# Mutating a minibinder against ganglioside GM2 activator

The target, ganglioside GM2 activator from Thoracicalcarea: MRTLAVLAVLVSLAAANTIQDCGLTPNAVFHDASVTPDPVIVPGPMTLKFQGDLTADWPADMMIMVEVIKEDPFDIEVPCLNGLGSCEVDMCAYITQYPEAFCPLFPPEVPCSCSLLAGHYQSDGFTLTLPDLGEGIDSVIAGGYHGNVTLYSKSAPETLLGCVRFDFQLEYVPPS

The starting binder, a helical protein of 76 residues: LPSLEDAAFAGYERYSSYFDSEKERKLFLLPFSAFVKKVRDENDDDDGDGEFTEEEEERFEEFFAEIKDEIKRALQ

Predicted complex (target, then binder):
């Protein structure tokens, strides 16, 4: 559960139909990002892949801001639910608390730490589990979602250091 | 004719006092708004005066009763 929540904050909402670098942060570029299944199934697992190339070091005080918007019937911000949805989190706190989830993302020549040194970061297949919130909820929240993940230093929050935008479709499949 | 957004918020406000936090109320709004759309899509009558019919109110009450505890559990 906690590994799901942490990784959901980092990459969970870069899922489904499109995941694109925003084109605003030249020293950190994300690419080849995808999620399976497409559409994303609730409840159940989703698997995230991505690559990130950092050409400058990131400071140790990074924040991750996730904004998730449900589109249908009208735009509604999805609240932060135990690390899923529209959450703001301290990256260093999460790396420190969940090293088994985050350290495999680091290039082999870069120590796993709160200061992300320049290098190539990647996930070849990280699995998150979307929780079962009950049939009443799960059956009606299907549809389109969009949003973004922005990364910035706590001491300089006006300057983006990383940015990804996403659109995905969510489908309800009753548990067997 | 009232927008689907206006209709969803009118119904939502009826039930919002059951919840103790803004996060619970926001989480309730997501499925409730989708349910309001579903109910209105099933109704071919487009007279829309902004008021829920008695039948629609019963359906919203049943939906609220079904999910109210699911909302609280999701945030525990």
């Amino acid at each position: 559960m906690r590994t799901l929540a942490v990784l959901a904050v980092l990459v969970s909402l870069a899922a489904a139909n499109t995941i694109q670098d925003c084109g605003l942060t030249p020293n950190a570029v994300f690419h080849d990002a995808s999620v399976t299944p497409d559409p994303v199934i609730v409840p159940g697992p989703m698997t995230l892949k991505f690559q990130g190339d950092l050409t400058a070091d990131w400071p140790a005080d990074m924040m991750i801001m996730v904004e998730v918007i449900k589109e249908d019937p009208f735009d509604i911000e999805v609240p932060c639910l135990n690390g899923l949805g529209s959450c703001e989190v301290d990256m260093c706190a999460y790396i420190t608390q969940y090293p088994e989830a985050f350290c495999p993302l680091f290039p082999p020549e870069v120590p796993c730490s709160c200061s992300l040194l320049a290098g190539h970061y990647q996930s070849d297949g990280f699995t998150l589990t979307l929780p079962d919130l009950g049939e009443g909820i799960d059956s009606v929240i299907a549809g389109g979602y969009h949003g973004n993940v922005t990364l910035y230093s706590k001491s300089a929050p006006e300057t983006l250091l990383g940015c990804v935008r996403f659109d995905f479709q969510l489908e309800y499949v009753p548990p067997s | 004719l009232p927008s689907l957004e206006d209709a969803a918020f009118a119904g939502y406000e009826r039930y919002s006092s059951y919840f103790d936090s803004e996060k619970e109320r926001k989480l309730f709004l997501l499925p409730f708004s989708a349910f309001v759309k579903k109910v209105r899509d099933e109704n071919d009558d487009d007279d829309g005066d902004g008021e829920f019919t008695e039948e629609e109110e019963e359906r919203f009450e049943e939906f609220f009763a079904e999910i109210k505890d699911e909302i609280k559990r999701a945030l525990q």

The site has two parts. One runs from target Lys70, on a strand, into a loop bearing nonpolar Pro73, Phe74, Ile76, Val78, Pro79 and Leu81. The other, target Leu133 to Ile141, includes helical Glu135, Gly136, Ile137 and Val140. Binder helix 1 meets the first part, helix 3 mainly the second, and helix 2 spans both.

All structures and outcomes here are computed, not measured. Each design mutates the baseline, the best binder so far.

## 1. F63L+E70Y

In helix 3, Phe63 rests on target Val140, and Glu70 on Gly134 and Ile137. What happens with leucine and tyrosine there?

Prediction: The pair is predicted to diminish binding. Leu63 adds target Gly136 and Ile137, and Tyr70 lies against Leu81, Leu133 and Ile137. Binder Glu66 gains hydrogen bonds, but Ala8, Lys26 and Leu27 lose contacts with the target loop, suggesting that gains on one side cost the other.

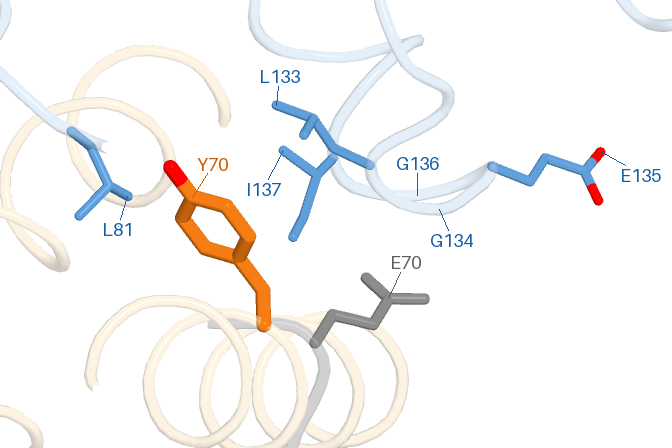
E70Y near target Leu81, Leu133 and Ile137, with the old side chain gray, the new one orange and target residues blue. These views use one predicted model apiece and draw its polar contacts as dashes; the text counts only contacts that most of the models share.

## 2. K37Q+L75A

Binder Lys37 touches target Asp72 and Pro73, while Leu75 meets target Leu81. What do glutamine and alanine do?

Prediction: Binding is expected to diminish. Gln37 keeps only target Pro73, and Ala75 has no lasting contact. Losing either a positive charge near aspartate or a nonpolar contact could be responsible.

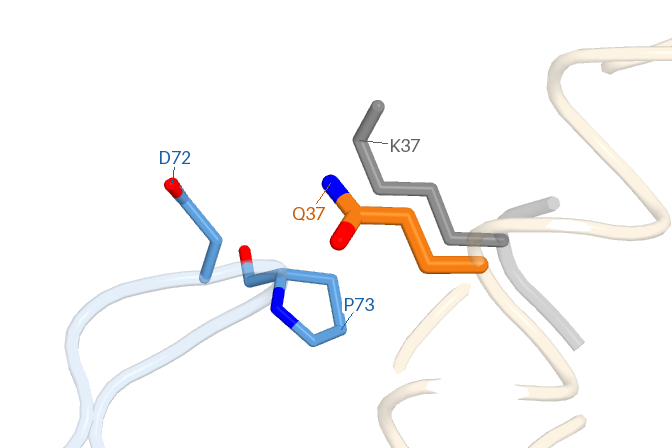
K37Q beside target Asp72 and Pro73.

## 3. I67V+I71V

In helix 3, Ile67 contacts target Gly136 and Ile137, and Ile71 also meets Ile137. What if each loses a carbon?

Prediction: This is predicted to boost binding, and it becomes the baseline. Val67 keeps both contacts, while Val71 only grazes target Ile137. Binder Glu70 gains hydrogen bonds to the backbone of target Gly136 and Ile137, perhaps because smaller neighbors let it settle closer.

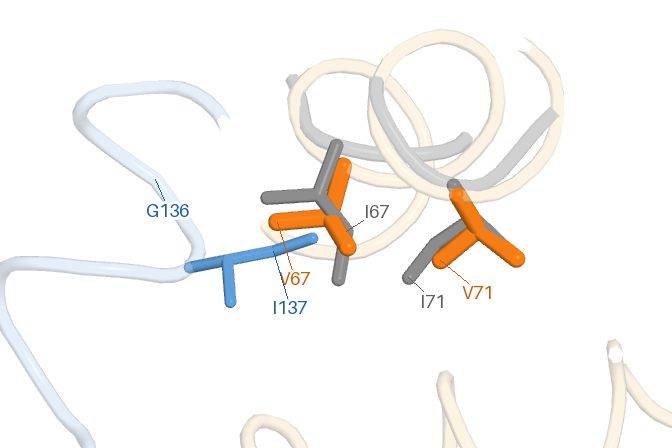
I67V and I71V beside target Gly136 and Ile137.

## 4. L27F+L30E

In helix 2, Leu27 lies on target Pro79 and Leu81, and Leu30 on target Lys70, Ile76 and Val78. How do phenylalanine and glutamate compare?

Prediction: Modelled binding diminishes. Phe27 adds target Ile137. Glu30 keeps target Lys70, reaches Ile141 and hydrogen-bonds to Tyr145, but leaves Ile76 and Val78. Binder Lys26 also loses the baseline's salt bridge to target Glu77. These losses may outweigh the gains, which include hydrogen bonds to target Asn82.

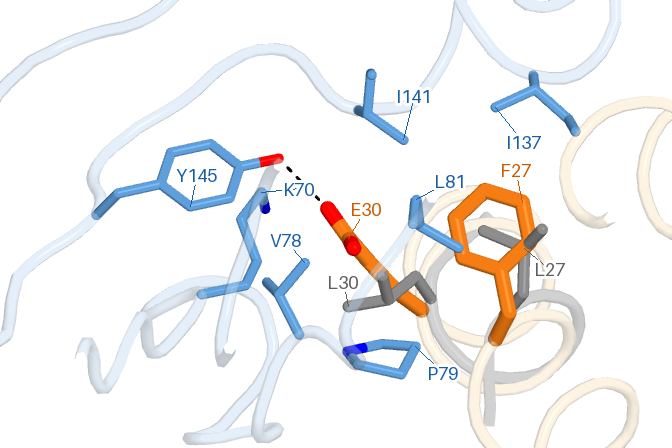
L27F and L30E among target Lys70, Val78, Pro79, Leu81 and Tyr145.

## 5. E5T+V71F

Binder Glu5 touches target Phe74, and Val71 skims target Ile137. What follows from threonine and phenylalanine?

Prediction: The mutations are predicted to diminish binding sharply, and the binder cannot be placed reliably. A ring at position 71 might crowd helix 3, but there are no dependable contacts to show it.

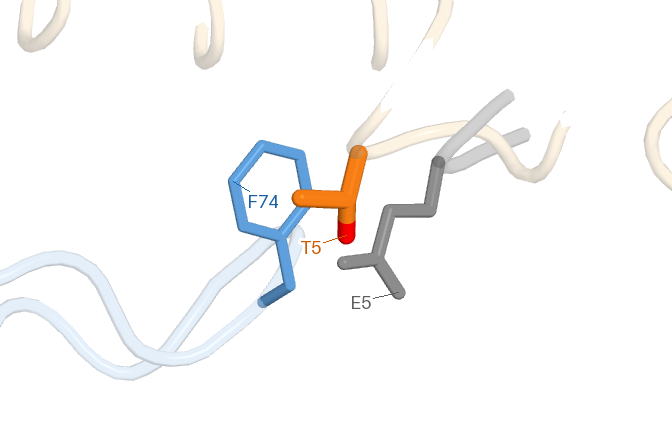
E5T with target Phe74.

## 6. F9M+L30E

Binder Phe9 meets target Phe74, and Leu30 covers target Lys70, Ile76 and Val78. What if methionine accompanies the glutamate this time?

Prediction: Computed binding diminishes greatly. Met9 retains target Phe74, while Glu30 again trades target Ile76 and Val78 for Ile141 and Tyr145. A charge probably suits this nonpolar patch poorly, although L30E is never tested alone.

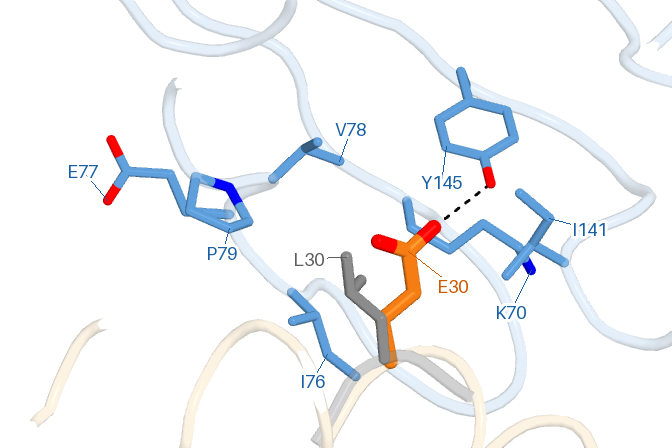
L30E among target Lys70, Ile76, Val78, Ile141 and Tyr145.

## 7. F9R+F35Y

Binder Phe9 leans on target Phe74, whereas Phe35 only brushes target Val140. What comes of making both more polar?

Prediction: Binding is predicted to hold about steady, so the baseline stays. Arg9 hardly reaches target Phe74, and Tyr35 makes no persistent contact. Neither original contact appears essential.

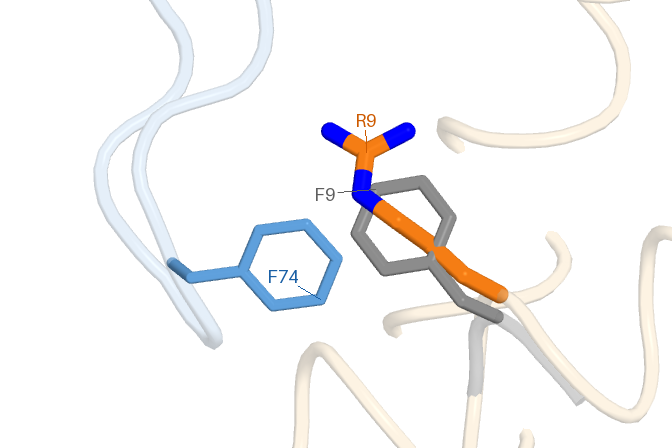
F9R beside target Phe74.

## 8. F9Y+K37F

With binder Phe9 against target Phe74, and Lys37 against target Asp72 and Pro73, how do tyrosine and phenylalanine fare?

Prediction: They diminish predicted binding. Tyr9 keeps its contact, but Phe37 loses target Asp72. Binder Lys26 loses its salt bridge, and Ser33 leaves target Pro73. As in design 2, removing lysine near an acidic residue may contribute.

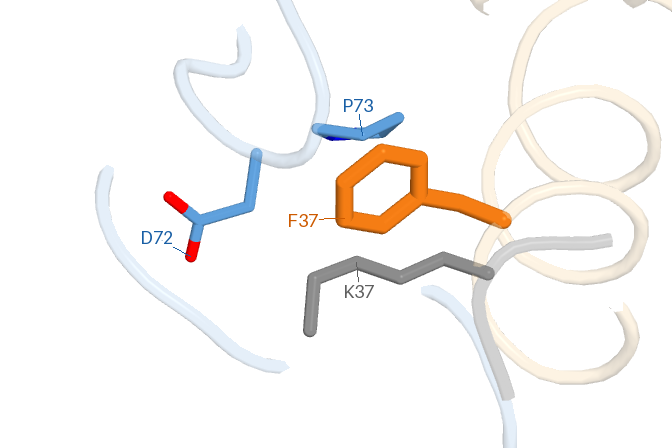
K37F beside target Asp72 and Pro73.

## 9. L4I+E70F

Binder Leu4 touches target Pro73. Glu70 contacts target Gly134 and Ile137 and hydrogen-bonds to the backbone of Gly136 and Ile137. What do isoleucine and phenylalanine change?

Prediction: Diminished binding is expected. Ile4 keeps target Pro73. Phe70 meets target Leu133 and Ile137 but cannot form those hydrogen bonds, and binder Val67 loses its contacts. The ring seems a poor substitute for a group that accepts bonds from backbone amides.

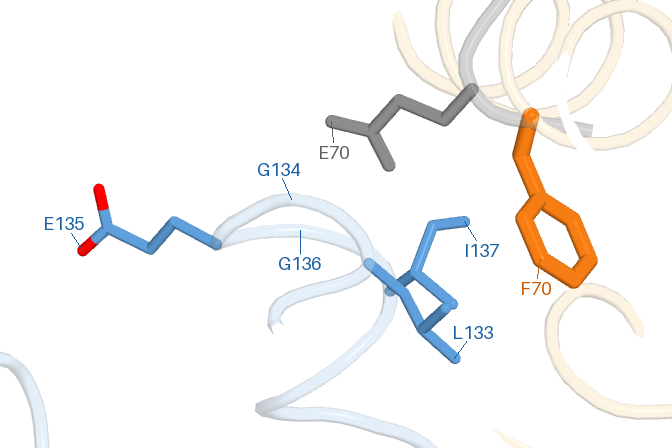
E70F beside target Leu133 through Ile137.

## 10. K26R+V71E

Binder Lys26 forms a salt bridge with target Glu77, and Val71 sits at the edge of target Ile137. What about arginine and glutamate?

Prediction: Modelled binding is greatly diminished, with no trustworthy bound arrangement. Arginine preserves the charge, so an acid near nonpolar Ile137 is the likelier cause, though contacts cannot confirm this.

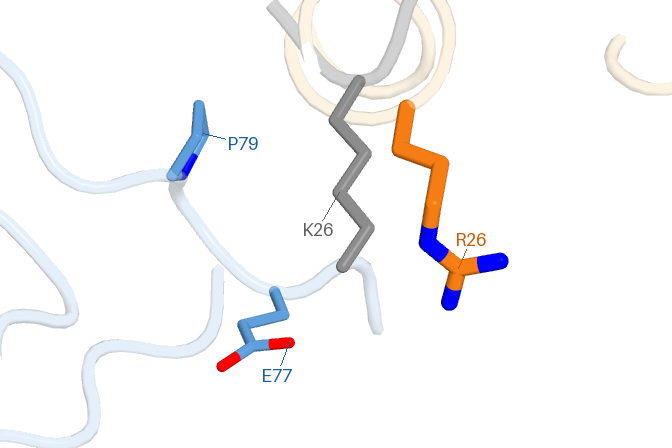
K26R laid onto the earlier design's pose, near target Glu77 and Pro79.

## 11. P31Y+R73F

Binder Pro31 contacts target Ile137, while Arg73 has no regular partner on the target. What do two aromatic rings bring?

Prediction: Computed binding is essentially unchanged, and neither is kept. Tyr31 adds target Val140 and Ile141, while Phe73 stays unengaged. Losses elsewhere, including binder Lys23's hydrogen bond to the target Cys80 backbone, may offset the added contact.

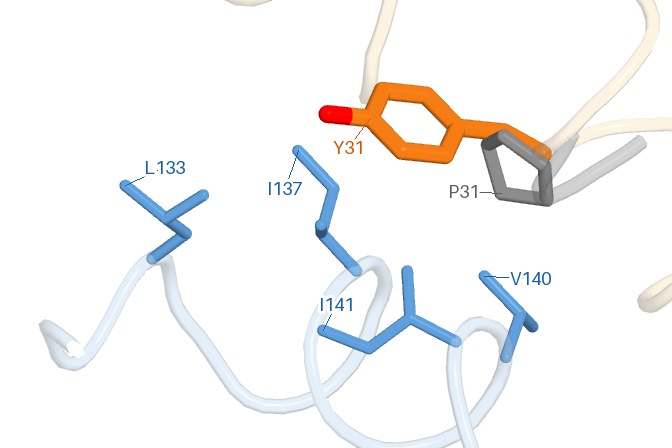
P31Y among target Leu133, Ile137, Val140 and Ile141.

## 12. L27R+A74L

Binder Leu27 covers target Pro79 and Leu81, and Ala74 lightly touches target Asn82 and Leu133. How do arginine and leucine affect things?

Prediction: Together they are predicted to diminish binding severely, leaving the binder's position uncertain. Charge against a nonpolar patch or crowding at position 74 is plausible, but neither is demonstrated.

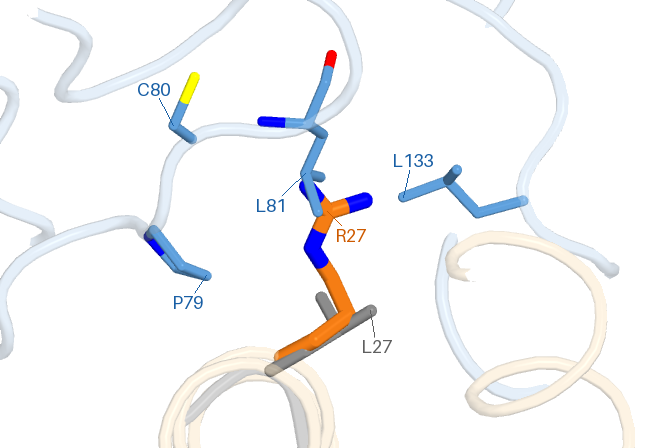
L27R laid onto the earlier design's pose, near target Pro79, Cys80 and Leu81.

## 13. K37M+E70Q

Binder Lys37 adjoins target Asp72 and Pro73, and Glu70 bonds to the target backbone at Gly136 and Ile137. What if both become neutral?

Prediction: Expected binding diminishes steeply. Gln70 keeps the hydrogen bonds, while Met37 holds only target Pro73. Binder Lys23 and Leu27 lose target Cys80 and Pro79, respectively. The charges may matter, as contacts alone do not explain so large a fall.

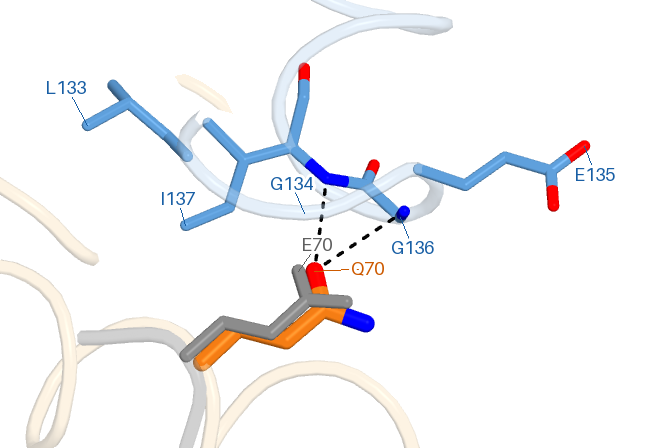
E70Q beside target Gly134, Gly136 and Ile137.

## 14. S33A+E66K

Binder Ser33 sits against target Pro73 and Phe74, and Glu66 against target Gly136. What do alanine and lysine offer?

Prediction: A boost in binding is predicted, and both mutations join the baseline. Both positions keep their contacts, and Lys66 adds a salt bridge to target Glu135. The charge reversal may turn repulsion into attraction, and alanine may better suit two nonpolar rings. Their contributions cannot be separated.

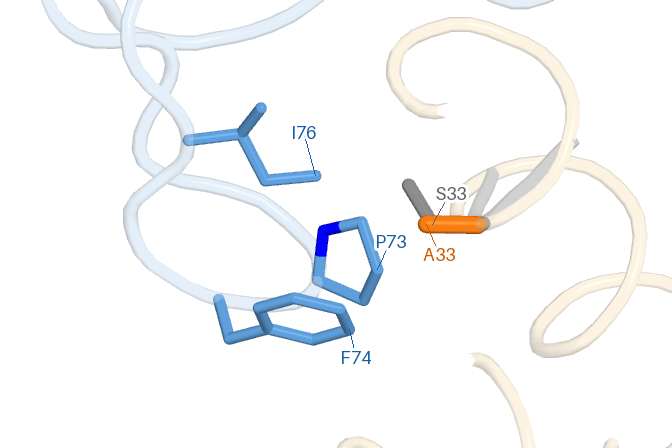
S33A near target Pro73, Phe74 and Ile76.

## 15. L29Y+A34S

In helix 2, Leu29 touches target Ile76, and Ala34 touches target Val140. What happens with tyrosine and serine?

Prediction: The pair boosts modelled binding and is carried forward. Tyr29 spans target Phe74 and Ile76. Ser34 still touches target Val140 and hydrogen-bonds to its backbone and to target Lys70. These gains apparently outweigh looser contact from binder Leu4 and Phe9 and the loss of Lys26's salt bridge.

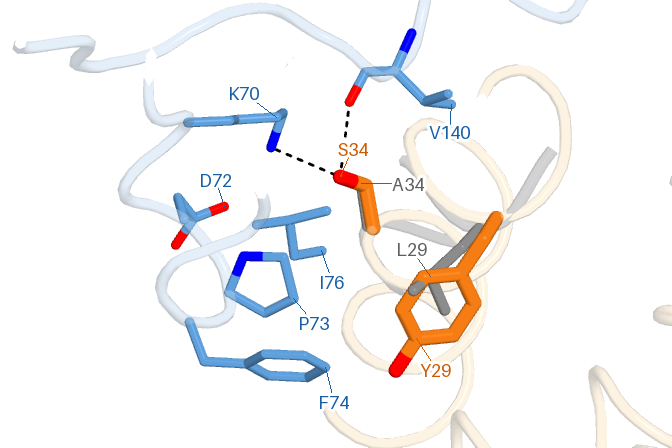
L29Y and A34S among target Lys70, Phe74, Ile76 and Val140.

## 16. L4F+A8V

In helix 1, Leu4 now just skims target Pro73 and Phe74, and Ala8 contacts Phe74. What does more bulk do?

Prediction: Predicted binding stays about level, and the baseline stands. Phe4 engages both target residues, and Val8 keeps Phe74. Extra nonpolar surface here seems to add little.

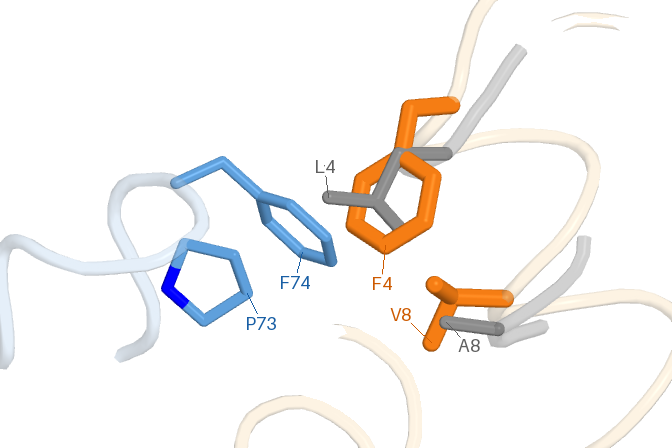
L4F and A8V beside target Pro73 and Phe74.

## 17. K26L+F35I

Binder Lys26 now rests on target Pro79, and Phe35 grazes target Val140. How do leucine and isoleucine perform?

Prediction: Binding is computed to diminish drastically, and no reliable complex emerges to explain it. Lost charge near target Glu77, or a β-branched residue unsettling helix 2, might contribute.

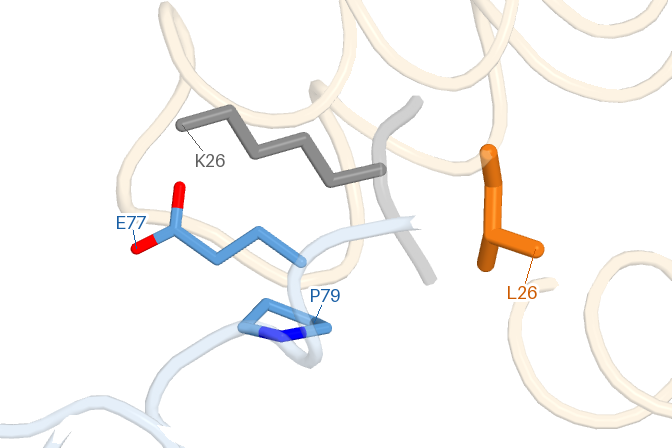
K26L laid onto the earlier design's pose, near target Glu77 and Pro79.

## 18. Y29R+V71I

Binder Tyr29 covers target Phe74 and Ile76, while Val71 scarcely meets target Ile137. What follows from arginine and a return to isoleucine?

Prediction: This is predicted to diminish binding. Arg29 only brushes both target residues, while Ile71 regains Ile137. Losing the aromatic cover may be the cost, though partly undoing design 3 could also matter.

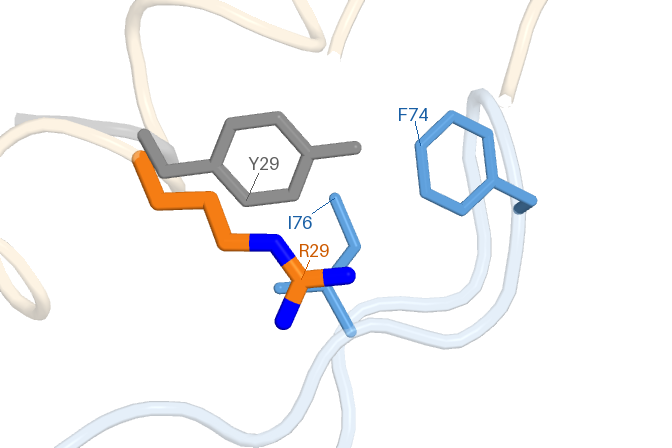
Y29R beside target Phe74 and Ile76.

## The final binder

Design 15 is the best overall, carrying L29Y+S33A+A34S+E66K+I67V+I71V. It is predicted to bind far better than the start, with a confidently modelled interface.

Its sequence: LPSLEDAAFAGYERYSSYFDSEKERKLFYLPFASFVKKVRDENDDDDGDGEFTEEEEERFEEFFAKVKDEVKRALQ

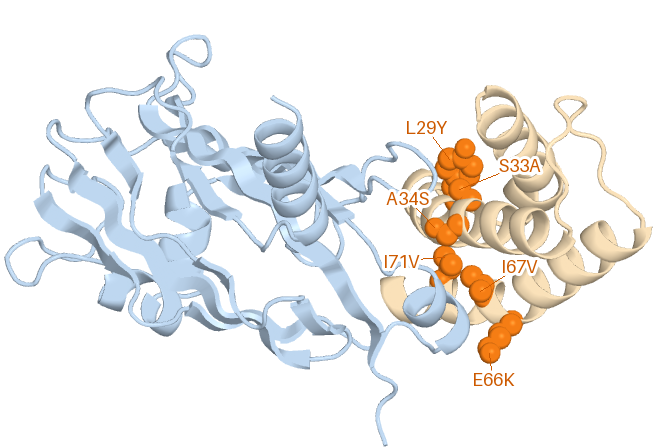
The final complex, with the target pale blue, the binder pale orange and side chains that differ from the start as orange spheres.

## What does this target want from a binder?

Because mutations come in pairs, preferences at single positions are inferences. On binder helix 2, the predictions favor nonpolar cover for the target loop: leucines at 27 and 30, tyrosine at 29 and alanine at 33. Beside these they favor a small hydroxyl at 34, linking target Lys70 and the Val140 backbone, and keeping the lysines at 26 and 37.

On helix 3, they favor compact valines at 67 and 71 near target Ile137, lysine at 66 opposite target Glu135, and glutamate at 70 bonding to the target backbone from Glu135 to Ile137. Helix 1 appears more tolerant at positions 4, 8 and 9.

The predictions argue against charge at binder positions 27, 29, 30 and 71, aromatic rings at 70 and 71, and neutral replacements for Lys37. Added contact often brings no predicted benefit when it displaces contacts elsewhere.